The starting design is a nanobody (VHH) that sits against a GIY-YIG nuclease family protein from Streptomycetaceae, with its CDR3 running along a target strand and its CDR2 resting on a largely hydrophobic patch nearby. All structures and outcomes here are computed predictions, not measurements, and real binding may differ.

Target sequence: MSTRGSFQKLVWHSTRSVALAHKVVPDVPGVYAYAELSELRGLAITRTWMYVGKGQSLSGRLNRHQVHLETNRLLRDWLHRSGERELHYAEVEVDMLDQAERDLISQLQPRFNRTRYAQHSLST

Starting binder, numbered sequentially rather than by an antibody scheme: QVQLVETGGGLVQPGGSLRLSCTASGFTFSDYEMNWVRQAPGKGLEWLSGIMAKGIFEYYADSVKGRFTISRDNAKNTLYLQMNSLQPDDTAVYFCARVRRTGSRYSIDYWGQGTQVTVSS

Folding the sequences together gives this model.
């Protein structure tokens, strides 16, 4: 009955093969986040979180981002540029997809998402 | 004054385990993402893992996924790295790093002096 806290213990996976992720990510419900990597002064690792999403089929949802069906033009253009990118993903039960996505958007404040949520912790 | 102090390094045999700690001071620890980074002899820096301020989102480099676990205790201002199944190529100085957020951009801005981990038979 009491499984609400399990959301905080998602099992995360990642891949640098962002353009082909739909071919390797399992066909399960889940959430995901795209990041762009860059270095400052050759030594620092910088991540810019670009987009967070959810789907009842992770592989299907990721495939739609790569083809003409993606309507978010900023995300579509970014996915086709050269650069160091990461995709992070986790399986989530269907009835928890909305909450997991909201929590992740709140935490990461991703650049291309149109819906924003308050971040629980802020850097000053 | 931001300070990050790593402890828990040492000599361990292949297949062994170590737990690193990083004690933070001079800033509000619970507001910052924290990372672990390492530098093997004669190599550049390698990012290993990150954990968000509230500890809900954790992520790992492929080289350590499944073997290393990042965690934090915000009440104790301490970051941890549990390292299992250690192999000789994990030999490195391990650094704790603080991450500054500007909008969607997350960049390391401070790190400690590091702690040496040596995996050798």
């Amino acid at each position: 009955m009491s499984t609400r806290g399990s959301f905080q213990k998602l099992v995360w996976h990642s891949t640098r093969s962002v353009a082909l992720a739909h071919k390797v990510v399992p066909d399960v419900p889940g959430v995901y986040a795209y990041a762009e990597l860059s270095e400052l002064r050759g030594l620092a690792i910088t991540r810019t979180w670009m987009y967070v999403g959810k789907g009842q089929s992770l592989s299907g949802r990721l495939n739609r981002h790569q083809v003409h069906l993606e309507t978010n033009r900023l995300l579509r253009d970014w996915l086709h540029r050269s650069g160091e990118r990461e995709l992070h993903y986790a399986e989530v039960e269907v009835d928890m997809l909305d909450q997991a996505e909201r929590d992740l958007i709140s935490q990461l404040q991703p650049r291309f998402n149109r819906t924003r949520y308050a971040q629980h912790s802020l850097s000053t | 004054q931001v300070q990050l102090v790593e402890t828990g390094g040492g000599l361990v045999q292949p297949g062994g385990s170590l737990r690193l700690s990083c004690t933070a001071s001079g800033f509000t620890f619970s507001d910052y993402e924290m990372n672990w980074v390492r530098q093997a002899p004669g190599k550049g820096l390698e990012w290993l893992s990150g954990i968000m301020a509230k500890g809900i989102f954790e992520y790992y480099a492929d080289s350590v996924k499944g073997r290393f676990t990042i965690s934090r205790d915000n009440a104790k201002n301490t970051l941890y790295l549990q390292m299992n199944s250690l192999q000789p190529d994990d030999t490195a100085v391990y650094f704790c790093a603080r991450v500054r957020r500007t909008g969607s951009r997350y960049s390391i801005d401070y790190w400690g002096q590091g702690t040496q981990v040596t995996v050798s038979s």

In CDR3, binder S104 and Y106 form backbone-to-backbone hydrogen bonds with target W49 and R47, respectively. In CDR2, binder M52, F57 and Y59 together cover target W12, W49, H88, L104 and L108. From the framework, binder L45 and W47 lean on target L43, I45 and R47, while binder K65 hydrogen-bonds to target S14. Every trial mutates the best binder so far, called the parent sequence.

Trial 1 makes the mutations E58->Q and R105->L. Binder E58 only grazes target W12, and R105 lies against target T46. The modelled interface deteriorates, and the parent sequence stays. Q58 remains peripheral and L105 still meets target T46, but binder R101, S104 and S107 lose hydrogen bonds to target Q119, R111 and T46, respectively. This suggests a shift in CDR3, though neither mutation is tested alone.

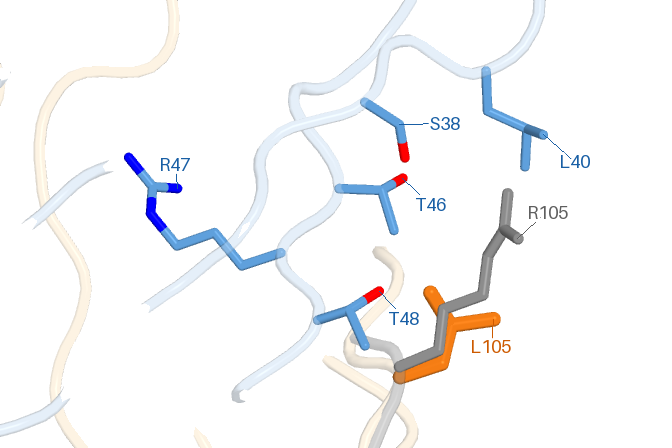
R105->L near target T46, R47 and T48, with the old side chain in gray, the new one in orange and target residues in blue. Here and below, any dashes link polar atoms that lie close in one sampled model; a bond that most other predictions lack is treated as absent in the text.

Trial 2 combines D31->N and Y32->F, at CDR1 positions with no lasting target contact, with E58->D beside target W12. The modelled interface is essentially unchanged, so none is adopted. Both CDR1 positions stay unengaged, and D58 merely brushes target K9 and W12. Conservative changes at the margin probably have little to act on.

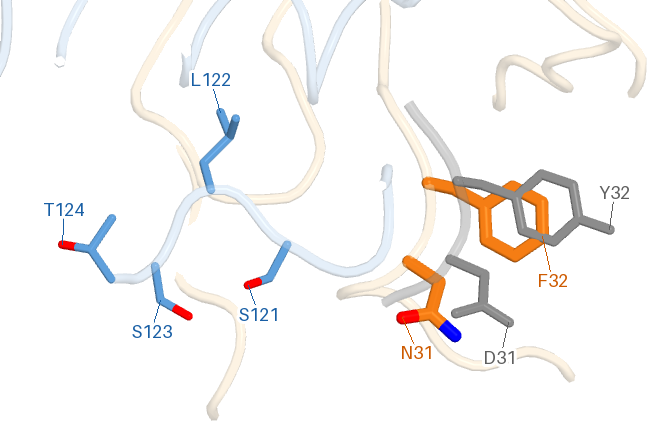
D31->N and Y32->F, shown with target S121, L122, S123 and T124.

Trial 3 introduces M52->W, F57->K and Y106->Q. M52 touches target L108, F57 fills the hydrophobic patch, and Y106 rests on target W49 while hydrogen-bonding to the backbone of target Q107. The modelled interface deteriorates sharply, and the variant is dropped. The binder can no longer be placed reliably. Replacing aromatic rings with charged or polar groups on a greasy surface is a plausible cause.

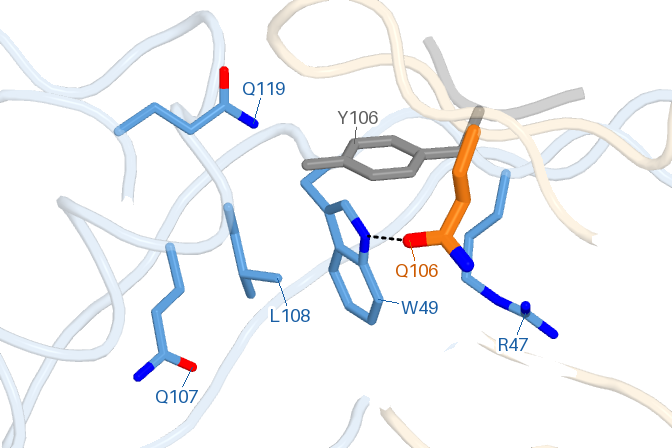
Y106->Q among target R47, W49, Q107 and L108.

Trial 4 tries M52->F, next to target L108, and Y106->N, over target W49. The result is a deterioration of the modelled interface, leaving the parent sequence in place. F52 reaches target W49, Q107 and L108, but N106 keeps only its backbone pairing with target R47, and binder S104 and S107 lose hydrogen bonds. Asparagine may be too small and polar to stand in for the ring.

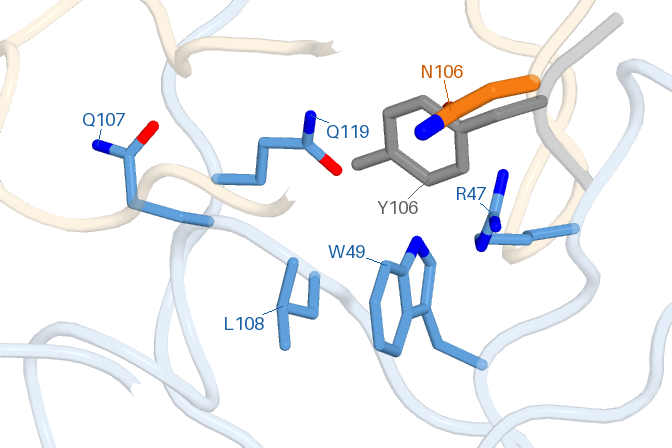
Y106->N beside target R47, W49, Q107 and L108.

Trial 5 brings together I56->Y, F57->M and R101->Q. I56 touches target Q107, F57 spans the hydrophobic patch, and R101 hydrogen-bonds to target Q119. The modelled interface improves, and this becomes the parent sequence. Y56 lies against target F7, D103 and L104, with a backbone hydrogen bond to target W12. M57 retains target W12, W49 and H88, and Q101 bonds to the backbone of target Q107. The wider reach of tyrosine may outweigh contacts lost at binder positions 57 and 104, but the credit belongs to the set.

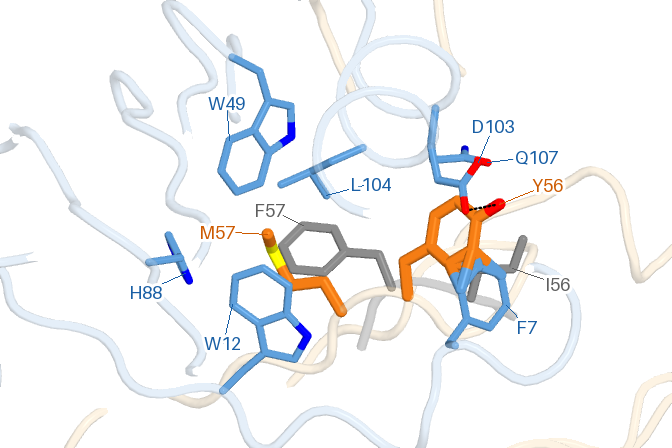
F57->M and I56->Y with target F7, W12, W49, H88, D103 and L104.

Trial 6 tests R105->K alone, where arginine lies along target T46. The modelled interface holds level, and arginine is retained. Lysine makes the same contact, as one might expect of another long, positive side chain, although binder Y56 loses touch with target D103.

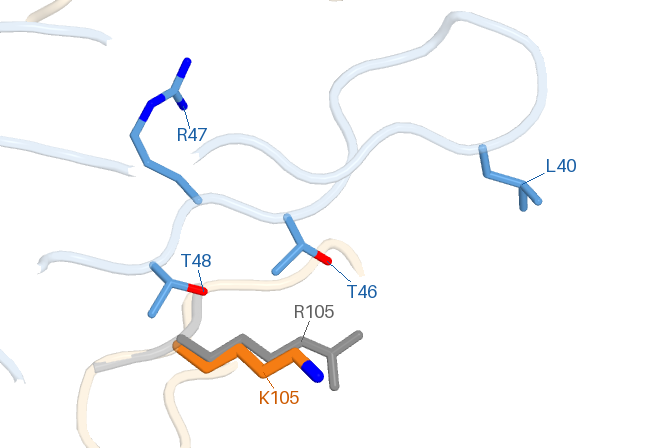
R105->K near target L40, T46, R47 and T48.

Trial 7 makes Y56->H, S104->N and Y106->W. Y56 contacts target F7, D103 and L104, S104 tucks against target P110 and R111, and Y106 covers target W49 and L108. A large deterioration of the modelled interface follows, and the set is discarded. No dependable arrangement of the complex emerges. Larger side chains at 104 and 106 might crowd the strand pairing, but their effects cannot be separated from that of H56.

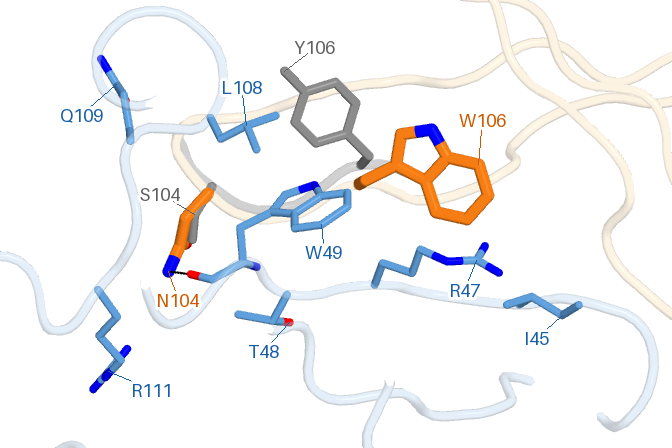
Y106->W and S104->N with target R47, W49, L108, Q109 and R111.

Trial 8 pairs M52->S with Y106->T. Both original residues touch target Q107 and L108, and Y106 also covers target W49. The modelled interface deteriorates severely, so the parent sequence stands. The binder's position becomes uncertain, perhaps because short polar side chains leave the hydrophobic surface around target L108 uncovered.

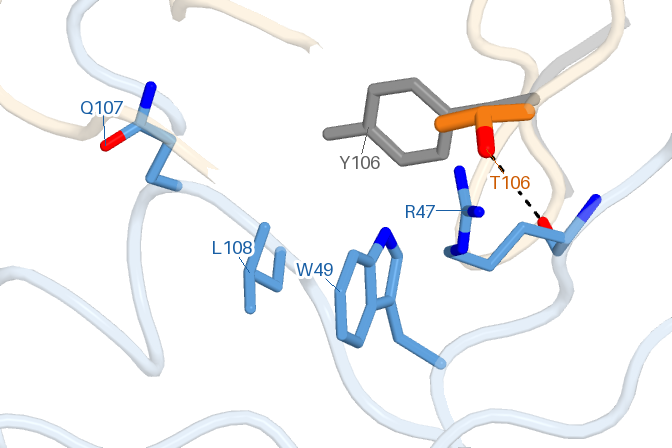
Y106->T alongside target R47, W49, Q107 and L108.

Trial 9 is the single mutation Y106->F, removing the hydroxyl from a residue that hydrogen-bonds to the backbone of target Q107. Here the modelled interface improves, and F106 enters the parent sequence. That bond disappears, while the backbone pairing with target R47 and the ring contacts with target W49 and L108 remain. The hydroxyl is evidently dispensable in the model. Its bond may not have repaid the cost of taking a polar group out of water.

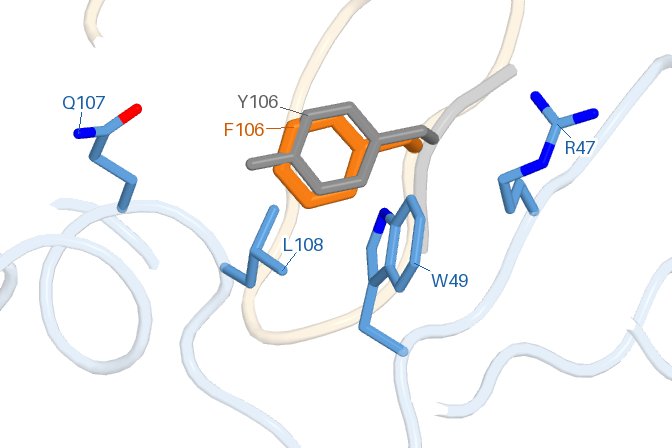
Y106->F with target R47, W49, Q107 and L108.

Trial 10 examines R105->T, where arginine now lies against target T46 and T48. There is no appreciable change in the modelled interface, and R105 stays. Threonine exchanges that packing for a hydrogen bond to target T48, apparently an even trade.

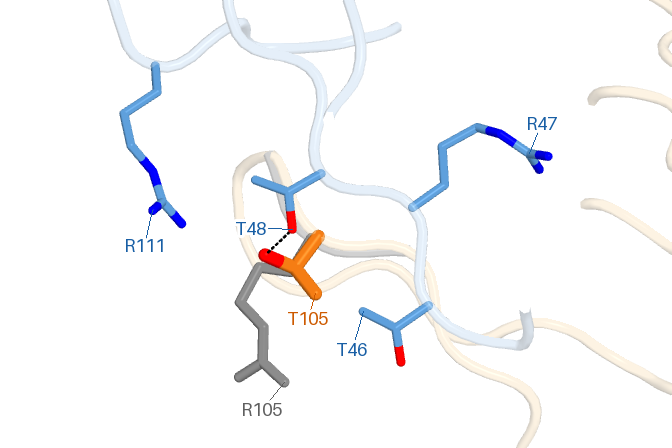
R105->T near target T46, R47, T48 and R111.

Trial 11 makes Y56->T. In the model of the current parent sequence, Y56 only skims target W12. The modelled interface comes out much the same, and tyrosine is kept. T56 finds a hydrogen bond to target Q107. The ring's contacts vary between models, which cautions against attributing the gain in trial 5 to tyrosine alone.

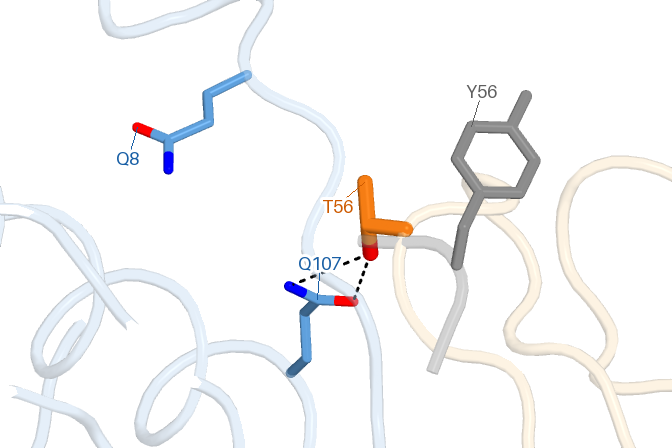
Y56->T shown with target Q8 and Q107.

Trial 12 combines M57->F and F106->R. M57 touches target W12, W49 and H88, and F106 touches target W49 and L108. The modelled interface deteriorates greatly, and neither is kept. F57 regains target L104 and L108, but R106 loses target L108, and binder L45, Q101 and S107 also lose contacts. Since the starting design accommodates F57, the likelier cause is the charge placed at the hydrophobic 106 site.

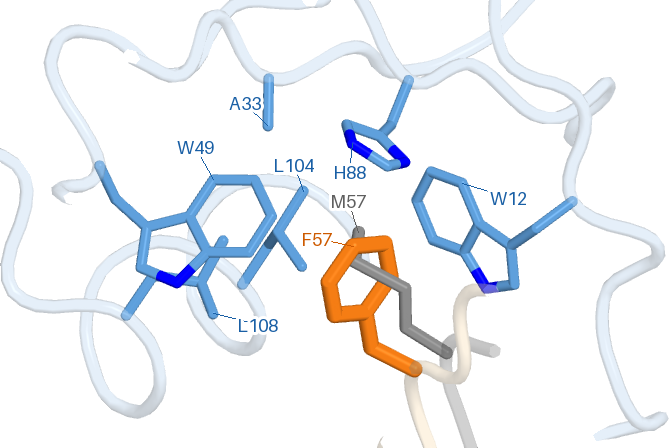
M57->F among target W12, W49, H88, L104 and L108.

Trial 13 introduces S104->G and S107->T. S104 sits against target P110 and R111, and S107 hydrogen-bonds to target T46. The modelled interface is about as good as before, and the parent sequence is unchanged. G104 gives up the packing but still pairs with target W49, and T107 preserves the bond to target T46. At 104, the backbone seems to matter more than the side chain.

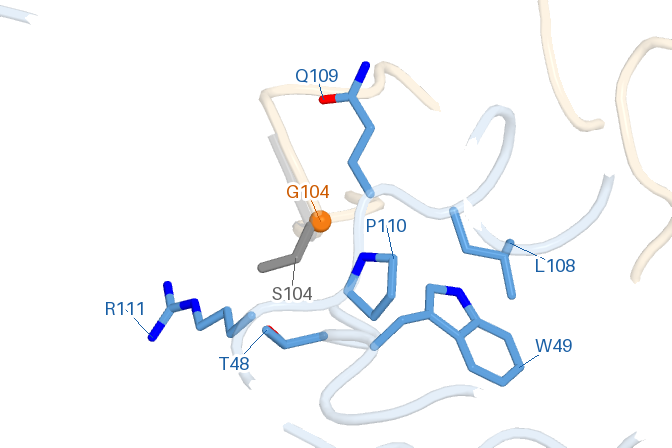
S104->G beside target W49, Q109, P110 and R111.

Trial 14 tries Y59->F and S104->L. Y59 lies across target R47, W49 and H88, while S104 fits between target W49 and P110. The outcome is a steep deterioration of the modelled interface, and both are rejected. There is no trustworthy placement from which to read contacts. Leucine may be too bulky for this spot, although the lost hydroxyl at 59 could contribute.

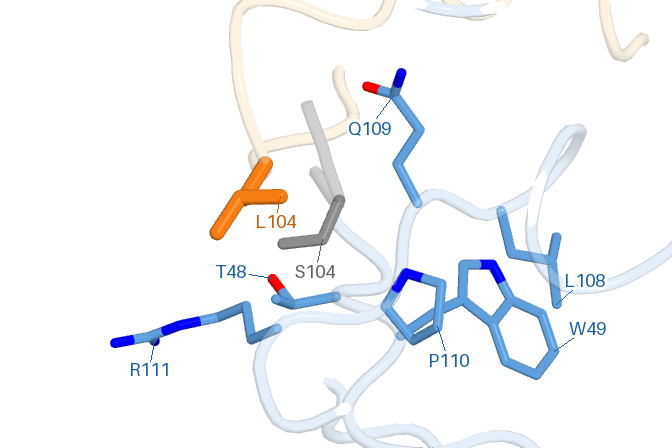
S104->L, laid onto the parent sequence's pose, with target W49, Q109, P110 and R111.

Trial 15 makes M52->L and I108->P. M52 touches target Q107 and L108, and binder I108 forms a backbone hydrogen bond with target I45. The modelled interface improves, so both pass into the parent sequence. L52 keeps the same partners. Proline, which has no amide hydrogen, loses the bond and instead rests against target I45, while binder S107 gains packing on target T46. A stiffer CDR3 may help, but so may the leucine.

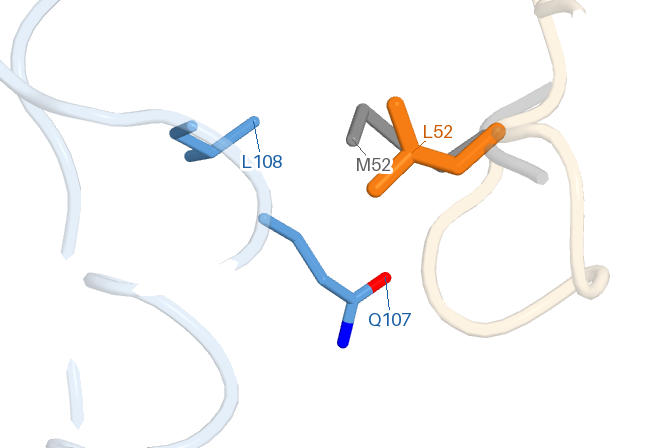
M52->L next to target Q107 and L108.

Trial 16 pairs Y59->S with S104->T, changing the ring over target R47, W49 and H88 and the serine beside target P110. The modelled interface deteriorates heavily, and the pair is set aside. The prediction does not settle on a clear binding arrangement. Lost aromatic packing at 59, crowding by a branched side chain at 104, or both could be responsible.

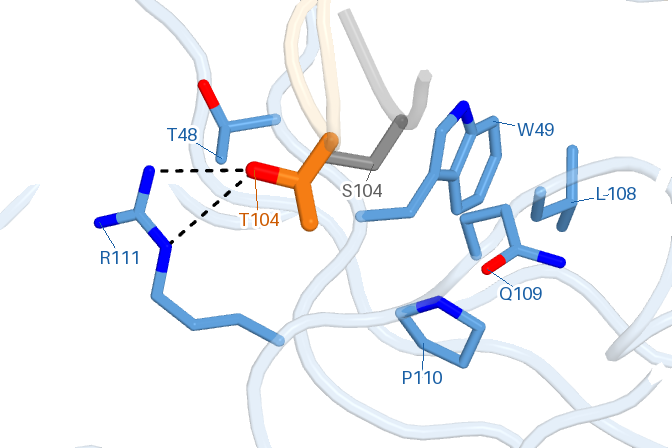
S104->T with target T48, W49, P110 and R111.

Trial 17 tests M57->L and Y59->V. Both original residues touch target W49 and H88, with M57 also reaching target W12 and Y59 target R47. The modelled interface deteriorates, and the parent sequence remains. L57 contacts target W12, W49 and L108, whereas V59 retains only target H88. Valine is probably too short to cover what the ring did.

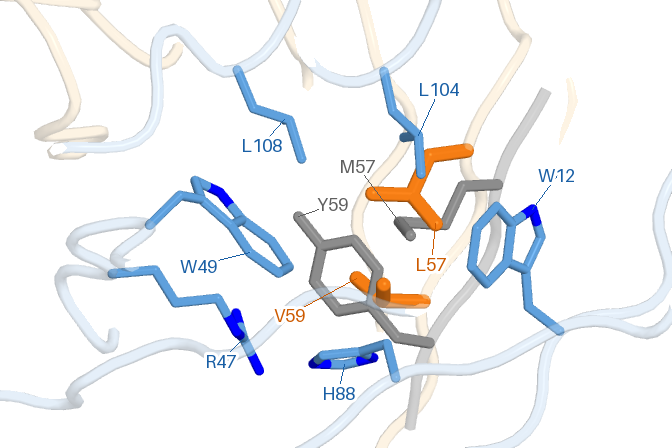
M57->L and Y59->V among target W12, R47, W49, H88 and L108.

Trial 18 introduces E33->A and E58->T. E33, in CDR1, has no persistent target contact, and E58 now forms a salt bridge with target K9. With this pair the modelled interface improves, and both are carried forward. A33 remains unengaged, and T58 only grazes target W12, with the salt bridge gone. The contacts do not explain the gain.

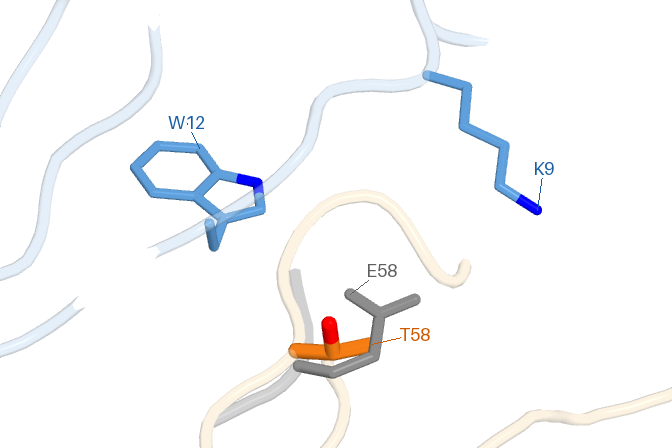
E58->T near target K9 and W12.

The best design overall comes from trial 18 and carries E33->A, M52->L, I56->Y, F57->M, E58->T, R101->Q, Y106->F and I108->P. Its modelled interface is greatly improved over the start and is predicted with confidence.

Final binder sequence: QVQLVETGGGLVQPGGSLRLSCTASGFTFSDYAMNWVRQAPGKGLEWLSGILAKGYMTYYADSVKGRFTISRDNAKNTLYLQMNSLQPDDTAVYFCARVRQTGSRFSPDYWGQGTQVTVSS

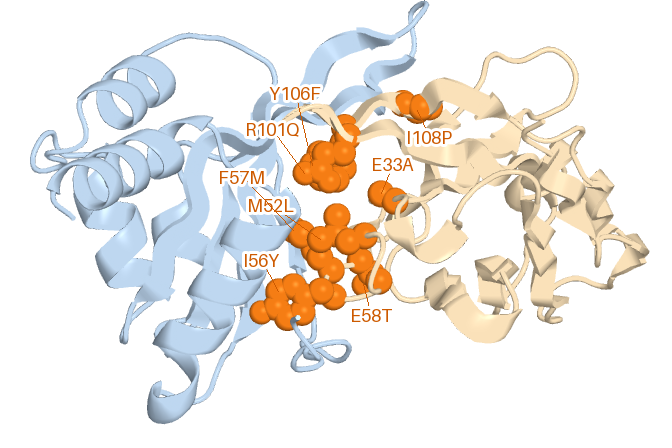
The whole final complex, with the target in pale blue, the binder in pale orange and side chains that differ from the start as orange spheres.

Against this target, the predictions favor a CDR3 whose backbone pairs with target W49 and R47 through binder positions 104 and 106. They favor a very small residue at 104, serine or glycine, and phenylalanine at 106 to cover target W49 and L108. A hydroxyl side chain at binder 107 maintains the bond to target T46, and proline at binder 108 fits against target L40 and I45, near the framework contacts of binder L45 and W47. Binder Q101 adds a bond to the backbone of target Q107.

In CDR2, the predictions favor hydrophobic cover: leucine or methionine at 52 against target Q107 and L108, methionine at 57 against target W12 and W49, and tyrosine at 59 across target R47, W49 and H88. There is more freedom at binder 56, which accepts tyrosine or threonine, and at 105, which accepts arginine, lysine or threonine. The glutamates at binder 33 and 58 are not needed. The predictions disfavor designs with extra bulk at 104, a small residue at 59, or a charged, small polar or oversized residue at 106, though each of these warnings rests on mutations made in combination.